Side-chain replacements in an antibody Fv against an excisionase family protein

The target is an excisionase family DNA binding protein from Pseudomonadota.

Target sequence: MGTLVTVDINGAADMMKVHPKTILDLIRDGVLPAARIGRAYVLLSKDVLDYVQQQITNQTAERLAIQGRQIRPPDKRPRRTRRSPPNL

Starting design: VH: QVQLVQSGAEVKKPGASVKVSCKGSGYSIAGDEIHWVRQAPGQRLEWIGEIDTESGYTYYNQKFKGRVTLTVDISASTAYMELSSLRSEDTAVYYCARFLKRFRPRDQQEVWGQGTLVTVSS VL: DVVMTQSPLSLPVTPGEPASISCRSSQSLVNILGYNSLNWYLQKPGQSPQLLIYGASNRASGVPDRFSGSGSGTDFTLKISRVEAEDVGVYYCMQNLQLPYTFGQGTKVEIK

The two are predicted to dock like this:
Amino acid sequence: MGTLVTVDINGAADMMKVHPKTILDLIRDGVLPAARIGRAYVLLSKDVLDYVQQQITNQTAERLAIQGRQIRPPDKRPRRTRRSPPNL
Amino acid sequence: QVQLVQSGAEVKKPGASVKVSCKGSGYSIAGDEIHWVRQAPGQRLEWIGEIDTESGYTYYNQKFKGRVTLTVDISASTAYMELSSLRSEDTAVYYCARFLKRFRPRDQQEVWGQGTLVTVSS
Amino acid sequence: DVVMTQSPLSLPVTPGEPASISCRSSQSLVNILGYNSLNWYLQKPGQSPQLLIYGASNRASGVPDRFSGSGSGTDFTLKISRVEAEDVGVYYCMQNLQLPYTFGQGTKVEIK
Repeated sequence: MGTLVTVDINGAADMMKVHPKTILDLIRDGVLPAARIGRAYVLLSKDVLDYVQQQITNQTAERLAIQGRQIRPPDKRPRRTRRSPPNL
Repeated sequence: QVQLVQSGAEVKKPGASVKVSCKGSGYSIAGDEIHWVRQAPGQRLEWIGEIDTESGYTYYNQKFKGRVTLTVDISASTAYMELSSLRSEDTAVYYCARFLKRFRPRDQQEVWGQGTLVTVSS
Repeated sequence: DVVMTQSPLSLPVTPGEPASISCRSSQSLVNILGYNSLNWYLQKPGQSPQLLIYGASNRASGVPDRFSGSGSGTDFTLKISRVEAEDVGVYYCMQNLQLPYTFGQGTKVEIK
């Protein structure tokens, strides 16, 4: 594990390839963790990357489920709570 | 009951400024994003800008850059839109709104103010 | 700016019949979560806009199930399965993918 690096809204936006407004909305909506230090939002780069990885994983799984719907193997066990994408 | 209540209609001359208020009724606007939208007679809705009431960050439609200022008074649960250097083309109904959260839209309901007619005439 | 184009601009309807409104954006509205950043609004005569559909296909709270939205990317449709007299007004699509948020021209639905 390397040294934790902090980023501001612009830095997080660059990491995620989005407009800084989108980072602000993710923070305000409670989707992306950040702290406000003074008036500025500060994020850990690890948390930004973890969020990106979660979206990659979730959206890839969703695409595969749509494609493989008719031959999907039976799922086995009961649901467990974990972090999940926001519902719309 | 959650409402946004706007100030009354205004008549202004070209070159003047107008300041429209938007007060949270039945709730505090702290922690909200308040958006401003206008509609000229017979025209489509037009987004003006937004203010984050927690951080004070603002974003403006570049069409209005330099003429619009959004502010908030949290203790009064009131947001304000000031539009300066008014022109006849600025005659419109001005709305404030709390849109759904972009990424957690089910957390709250969308609320619109009743609208404020601003008439600019010489 | 993202241009939103609605069709038709005027839609006279007979109560009890279906209605369909098209909205096309000048670029894809798919956001970073894979959802379509497209809302539908109804503005009844003399009233503020009211949200009907968000995320292209999700009904807002309290909206009757005769309203449905569909589409993805750049092409979206609002359908009313059985138009009622209270459904008259102007319907707008809006994108909230990027600033400035932009609306379509509006589709005026009226009883013929």

Every structure and outcome here is a computational prediction; none comes from an experiment.

1. The first replacements are H:arginine 102 to leucine and L:isoleucine 32 to leucine (H: and L: mark the binder's heavy and light chains, each numbered sequentially; target residues have no prefix). The starting design cannot be placed reliably on the target, so its contacts are unknown. If both were made, binding would probably be compromised. The variant's placement is also uncertain, and the start remains the current lead.

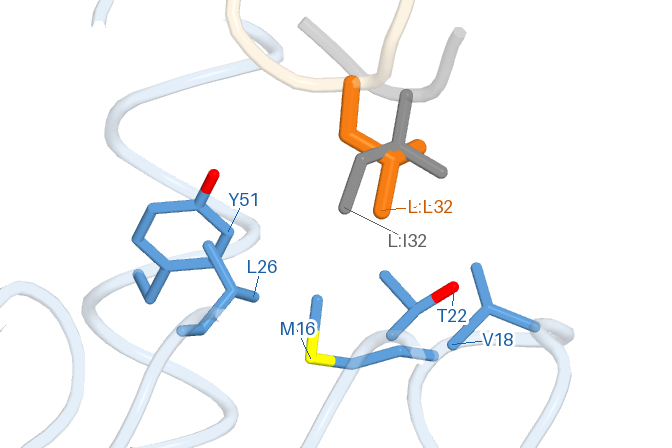
L:isoleucine 32 to leucine near Met16, Thr22 and Tyr51, with the old side chain gray, the new one orange and target residues blue. These views use one predicted model apiece and draw its polar contacts as dashes; the text goes by what most predictions agree on, which may be fewer bonds.

2. This step pairs H:serine 55 to tryptophan in CDR-H2 with H:phenylalanine 103 to histidine in CDR-H3. This binder should bind less avidly than the current lead. Without a dependable structure, neither the added bulk nor the more polar ring can be blamed.

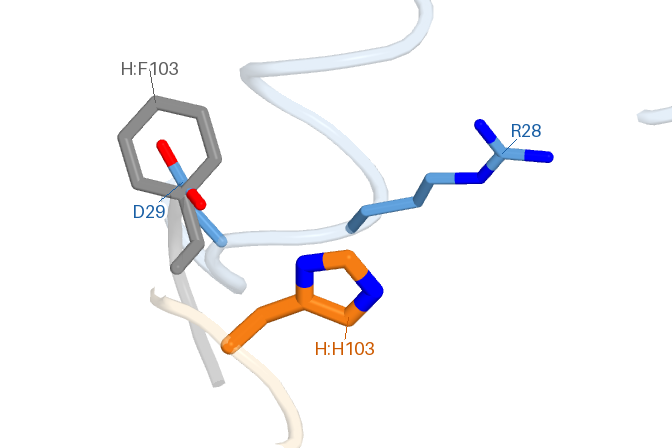
H:phenylalanine 103 to histidine near Arg28 and Asp29, with the old binder laid onto the new pose.

3. If H:phenylalanine 103 to arginine goes ahead alone, the current lead is predicted to remain the better binder. The position may prefer a hydrophobic ring to a charge, though no trustworthy contacts show why.

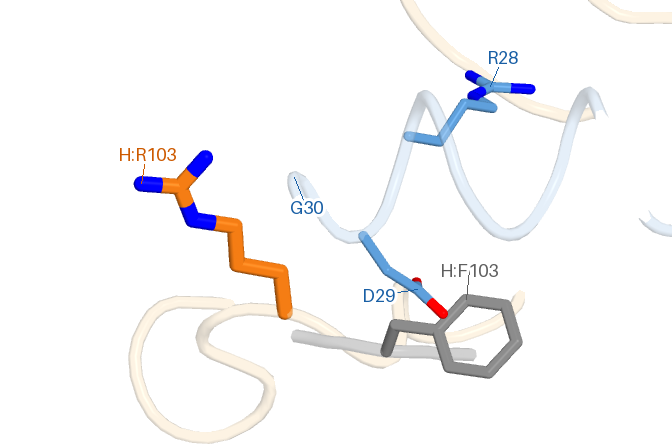
H:phenylalanine 103 to arginine near Arg28, Asp29 and Gly30, with the old binder laid onto the new pose.

4. If H:glycine 31 to asparagine in CDR-H1 and H:lysine 101 to threonine in CDR-H3 were made together, binding would probably be about the same. The pose stays unresolved, and neither replacement is kept.

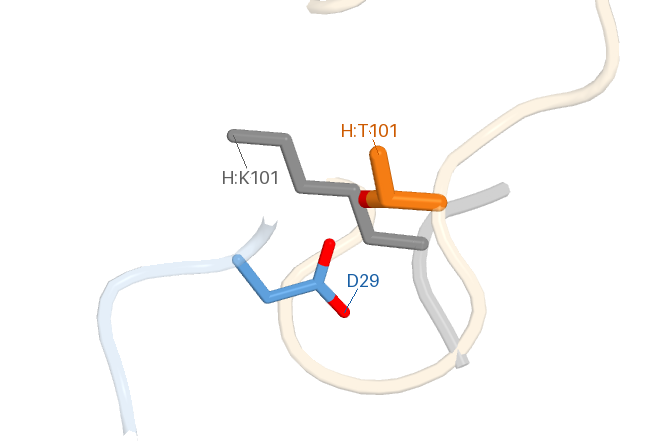
H:lysine 101 to threonine beside Asp29.

5. The binder with H:tyrosine 59 to glutamine in CDR-H2 and L:asparagine 58 to leucine in CDR-L2 is expected to bind about as avidly as the current lead. It too lacks a settled pose and is set aside.

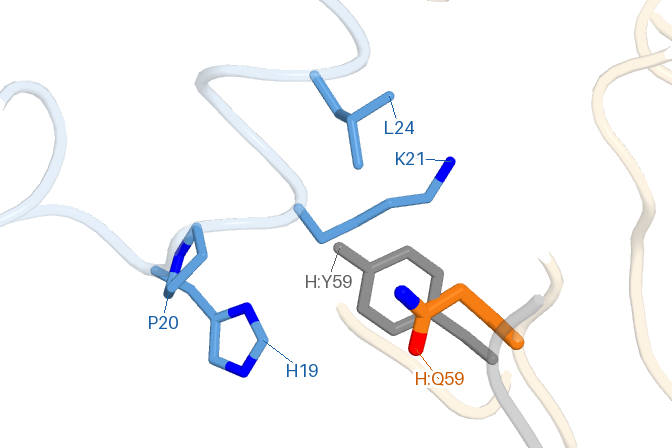
H:tyrosine 59 to glutamine near His19, Pro20, Lys21 and Leu24.

6. If H:phenylalanine 103 to tyrosine goes ahead, the current lead is predicted to be roughly matched, so phenylalanine stays. Beside step 3, this suggests that a six-membered aromatic ring suits the position, with or without a hydroxyl.

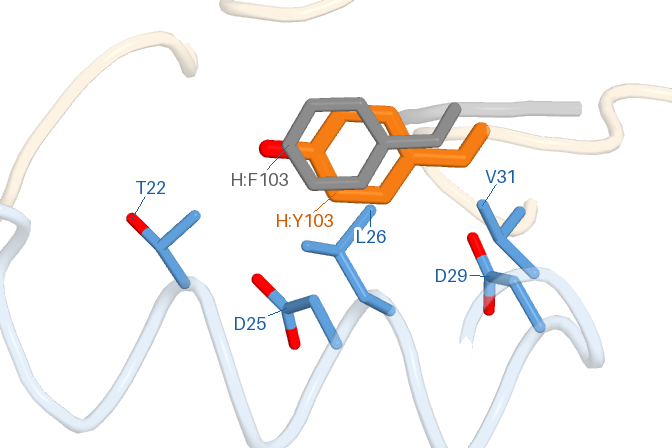
H:phenylalanine 103 to tyrosine near Asp25, Leu26 and Asp29.

7. Here H:phenylalanine 103 to histidine accompanies L:tyrosine 35 to tryptophan in CDR-L1. With both made, predicted binding would suffer. Contacts remain uncertain; both histidine variants fare poorly, but neither isolates that replacement.

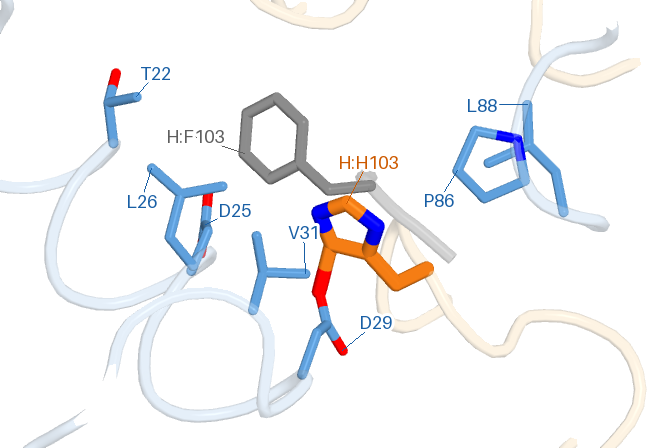
H:phenylalanine 103 to histidine near Asp25, Leu26, Asp29 and Val31.

8. The binder with H:glycine 31 to asparagine and L:isoleucine 32 to tryptophan is expected to bind more avidly than the current lead, and takes its place. A credible pose emerges: L:Trp32 rests against Met16, Thr22 and Tyr51, with a backbone hydrogen bond to Gln59, while H:Asn31 makes one to Arg28. The broad indole plausibly covers this helical surface better than isoleucine, although this step cannot apportion the credit.

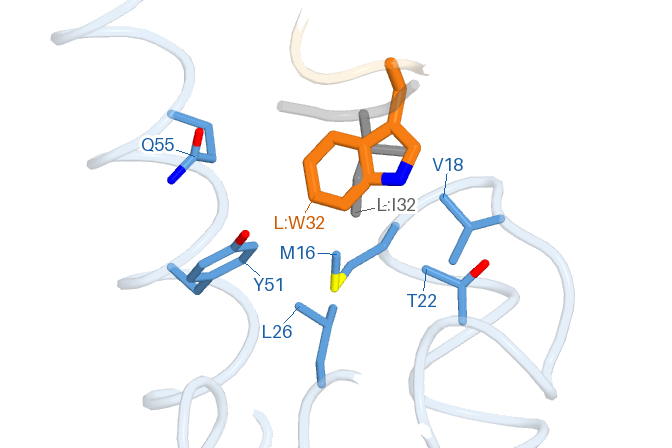
L:isoleucine 32 to tryptophan among Met16, Thr22, Tyr51 and Gln55.

9. Next come H:lysine 101 to threonine and L:tyrosine 35 to threonine. The lysine lies against Asp29, and the tyrosine against Pro85 and Pro86. If both go ahead, the current lead is predicted to stay the better binder. The pose becomes uncertain, perhaps because the short threonines cannot reach those partners.

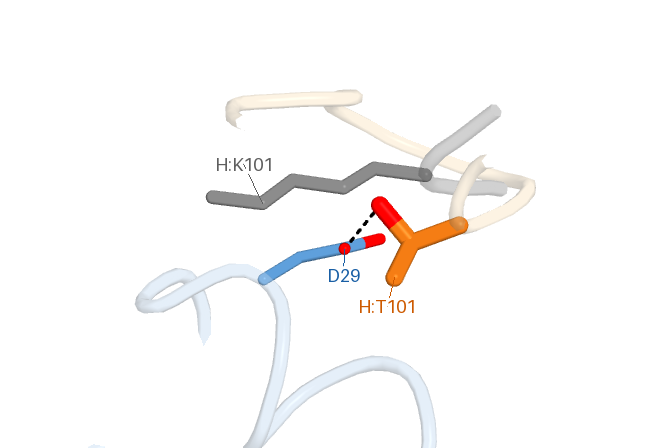
H:lysine 101 to threonine beside Asp29.

10. This step combines H:tyrosine 59 to arginine with H:arginine 104 to tyrosine. H:Tyr59 touches His19 and Lys21, while H:Arg104 in CDR-H3 hydrogen-bonds to the backbone of Asp29 and Leu88. If both were made, binding would probably be severely compromised. No reliable pose remains; either a positive charge beside Lys21 or the loss of arginine's hydrogen bonds could be responsible.

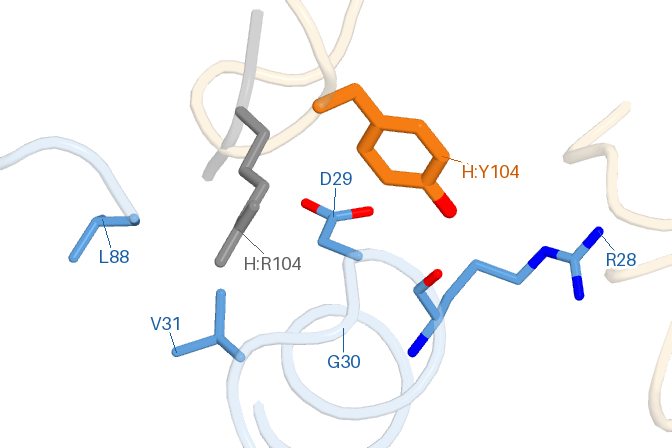
H:arginine 104 to tyrosine near Asp29 and Leu88, with the variant laid onto the earlier pose.

11. H:arginine 102 to glycine concerns a CDR-H3 side chain that forms a salt bridge with Asp25 and a hydrogen bond with Thr22. This binder is expected to bind far less avidly than the current lead. It has no clear placement, probably because glycine gives up those interactions and loosens the loop.

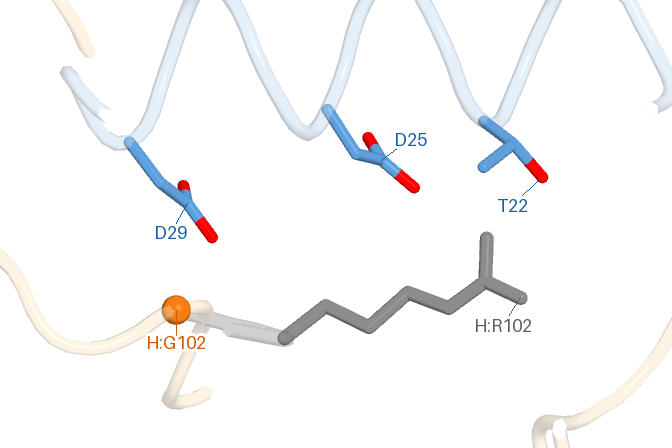
H:arginine 102 to glycine near Thr22, Asp25 and Asp29, with the variant laid onto the earlier pose.

12. H:serine 55 to glutamate and H:lysine 101 to tyrosine alter residues touching Tyr41 and Asp29, respectively. If they go ahead, the current lead is predicted to be much the better binder. The variant cannot be placed with confidence. Glutamate may crowd an already acidic CDR-H2, or Asp29 may miss the nearby positive charge.

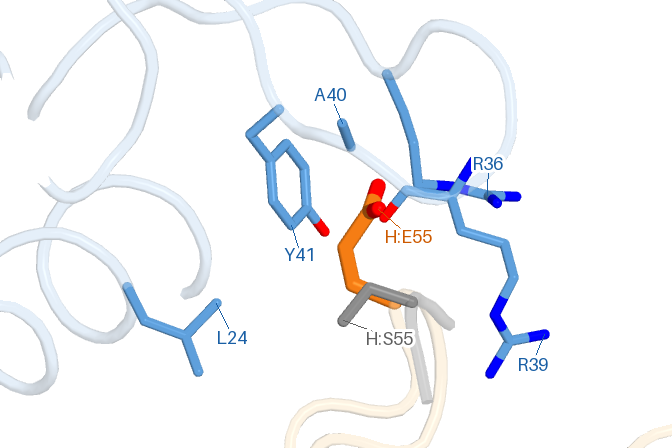
H:serine 55 to glutamate near Arg36, Arg39 and Tyr41, with the variant laid onto the earlier pose.

13. H:tyrosine 57 to isoleucine changes a CDR-H2 residue lying against Ile9 and Leu24. If it were made, predicted binding would be greatly improved, and this variant becomes the current lead. H:Ile57 nestles against Leu24 and Tyr41, where a compact, branched hydrophobe seems to fit better than a long phenol. Elsewhere, L:Trp32 gains a hydrogen bond to Tyr51, while some packing on Gln55, Pro85 and Leu88 disappears.

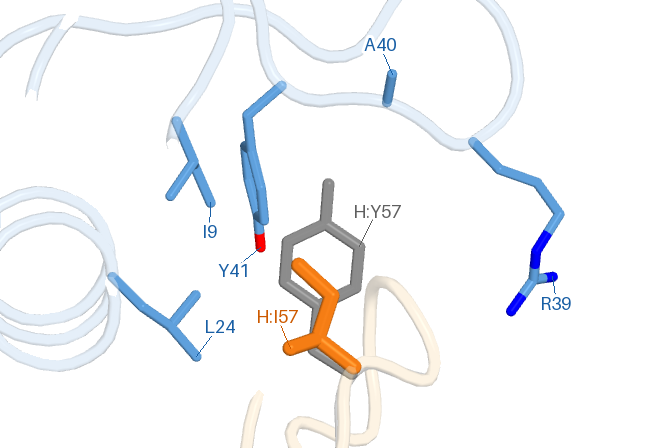
H:tyrosine 57 to isoleucine near Ile9, Leu24 and Tyr41.

14. H:glutamate 50 to tyrosine replaces a CDR-H2 acid that forms a salt bridge with Lys21 but sits near the like-charged Asp25. This binder is expected to bind far less avidly than the current lead. Its pose is unreliable, suggesting that the salt bridge outweighs the repulsion or that the ring does not fit.

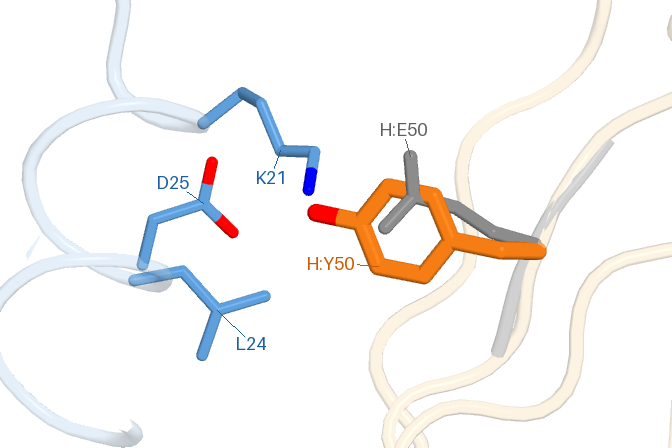
H:glutamate 50 to tyrosine near Lys21, Leu24 and Asp25, with the variant laid onto the earlier pose.

15. H:glutamate 33 to serine replaces a CDR-H1 acid that pairs with Lys21 and Arg28, also near Asp25. If it goes ahead, the current lead is predicted to remain the better binder by far. Serine still touches Arg28, but the salt bridges vanish and H:Arg102 now lies near the like-charged Lys21. New hydrogen bonds, from L:Tyr101 to Lys21 and H:Arg104 to the Gly30 backbone, apparently cannot compensate.

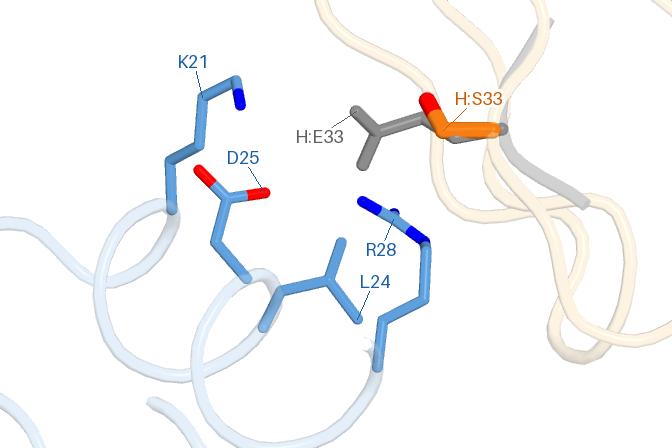
H:glutamate 33 to serine near Lys21, Asp25 and Arg28.

16. Now H:glutamate 33 to serine comes with L:tyrosine 35 to lysine, at a position with no persistent target contact in the current lead. If both were made, predicted binding would improve, and both are carried forward. H:Ser33 again touches Arg28, L:Tyr101 bonds to Lys21, and L:Trp32 loses its hydrogen bond to Tyr51. Comparison with step 15 points to L:Lys35 as the difference, yet it has no steady partner either, so the contacts do not explain the gain.

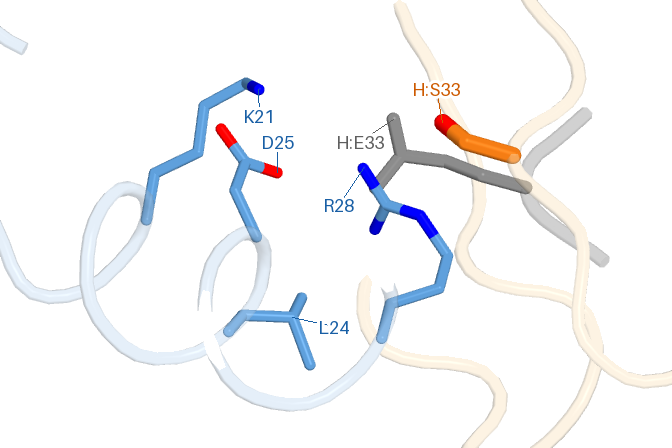
H:glutamate 33 to serine near Lys21, Leu24, Asp25 and Arg28.

17. This step joins H:tyrosine 59 to leucine with H:arginine 102 to leucine. The tyrosine touches His19 and bonds to the Lys21 backbone; the arginine engages Thr22 and Asp25. This binder is expected to bind far less avidly than the current lead. The leucines still touch Lys21 and Asp25, respectively, but their side chains form no hydrogen bonds or salt bridges, which likely accounts for the drop.

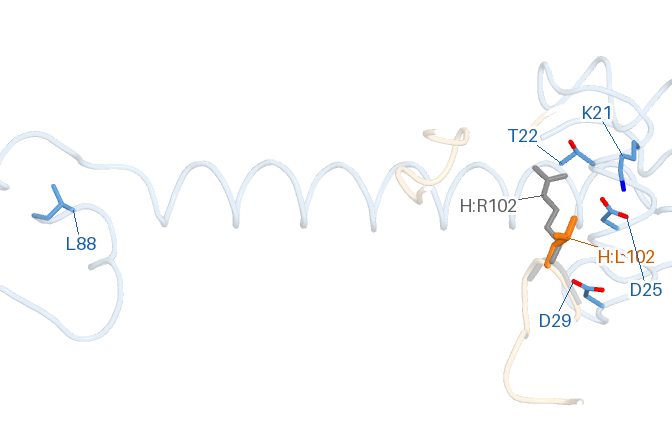
H:arginine 102 to leucine near Thr22, Asp25 and Asp29.

18. L:tryptophan 32 to isoleucine replaces the ring now resting on Thr22, Tyr51 and Gln55. If it goes ahead, the current lead is predicted to be the better binder. Isoleucine keeps the backbone bond to Gln59 but leans on Leu26 instead, and H:Arg102 loses its bond to Thr22. This isolated change supports a contribution from tryptophan's broad surface in step 8.

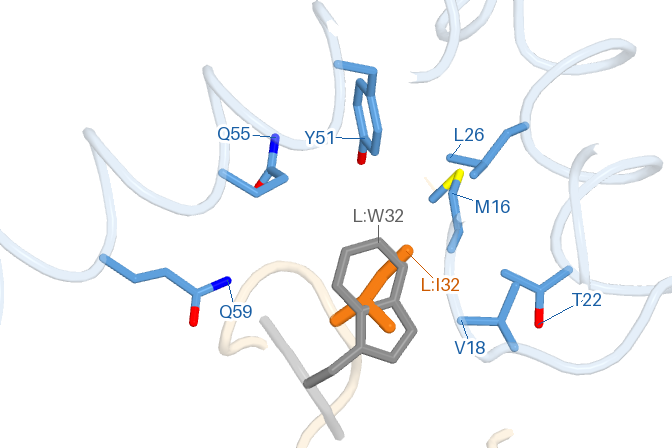
L:tryptophan 32 to isoleucine near Thr22, Leu26, Tyr51 and Gln55.

The best design overall comes from step 16 and carries H:Asn31, H:Ser33, H:Ile57, L:Trp32 and L:Lys35. It is predicted to bind far better than the start, with moderate confidence in its modelled interface.

Final design: VH: QVQLVQSGAEVKKPGASVKVSCKGSGYSIANDSIHWVRQAPGQRLEWIGEIDTESGITYYNQKFKGRVTLTVDISASTAYMELSSLRSEDTAVYYCARFLKRFRPRDQQEVWGQGTLVTVSS VL: DVVMTQSPLSLPVTPGEPASISCRSSQSLVNWLGKNSLNWYLQKPGQSPQLLIYGASNRASGVPDRFSGSGSGTDFTLKISRVEAEDVGVYYCMQNLQLPYTFGQGTKVEIK

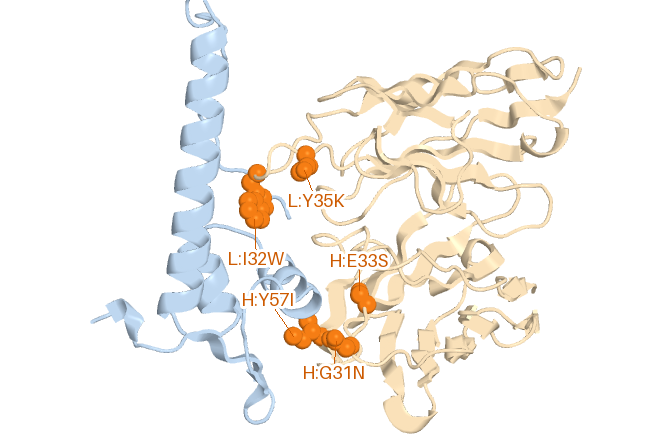
The final complex, with the target pale blue, the binder pale orange and side chains that differ from the start as orange spheres.

The predictions favor a binder that complements the charges along the target helix from Lys21 to Asp29. That means acids at H:50 and H:52 for Lys21 and Arg28, arginine at H:102 for Asp25 and Thr22, and H:Lys101 and H:Arg104 beside Asp29. Of these, only H:50 and H:102 are tested singly. Around them, the predictions favor a compact hydrophobe at H:57 against Leu24, tryptophan at L:32 against Thr22 and Tyr51, phenylalanine or tyrosine at H:103 by Leu26, and probably tyrosine at H:59 by His19 and Lys21.

They disfavor stripping the charge from H:50 or H:102, putting arginine or possibly histidine at H:103, and, less certainly, enlarging H:Ser55. Serine in place of glutamate at H:33 is favored only alongside L:Lys35, so those replacements are best treated as a pair.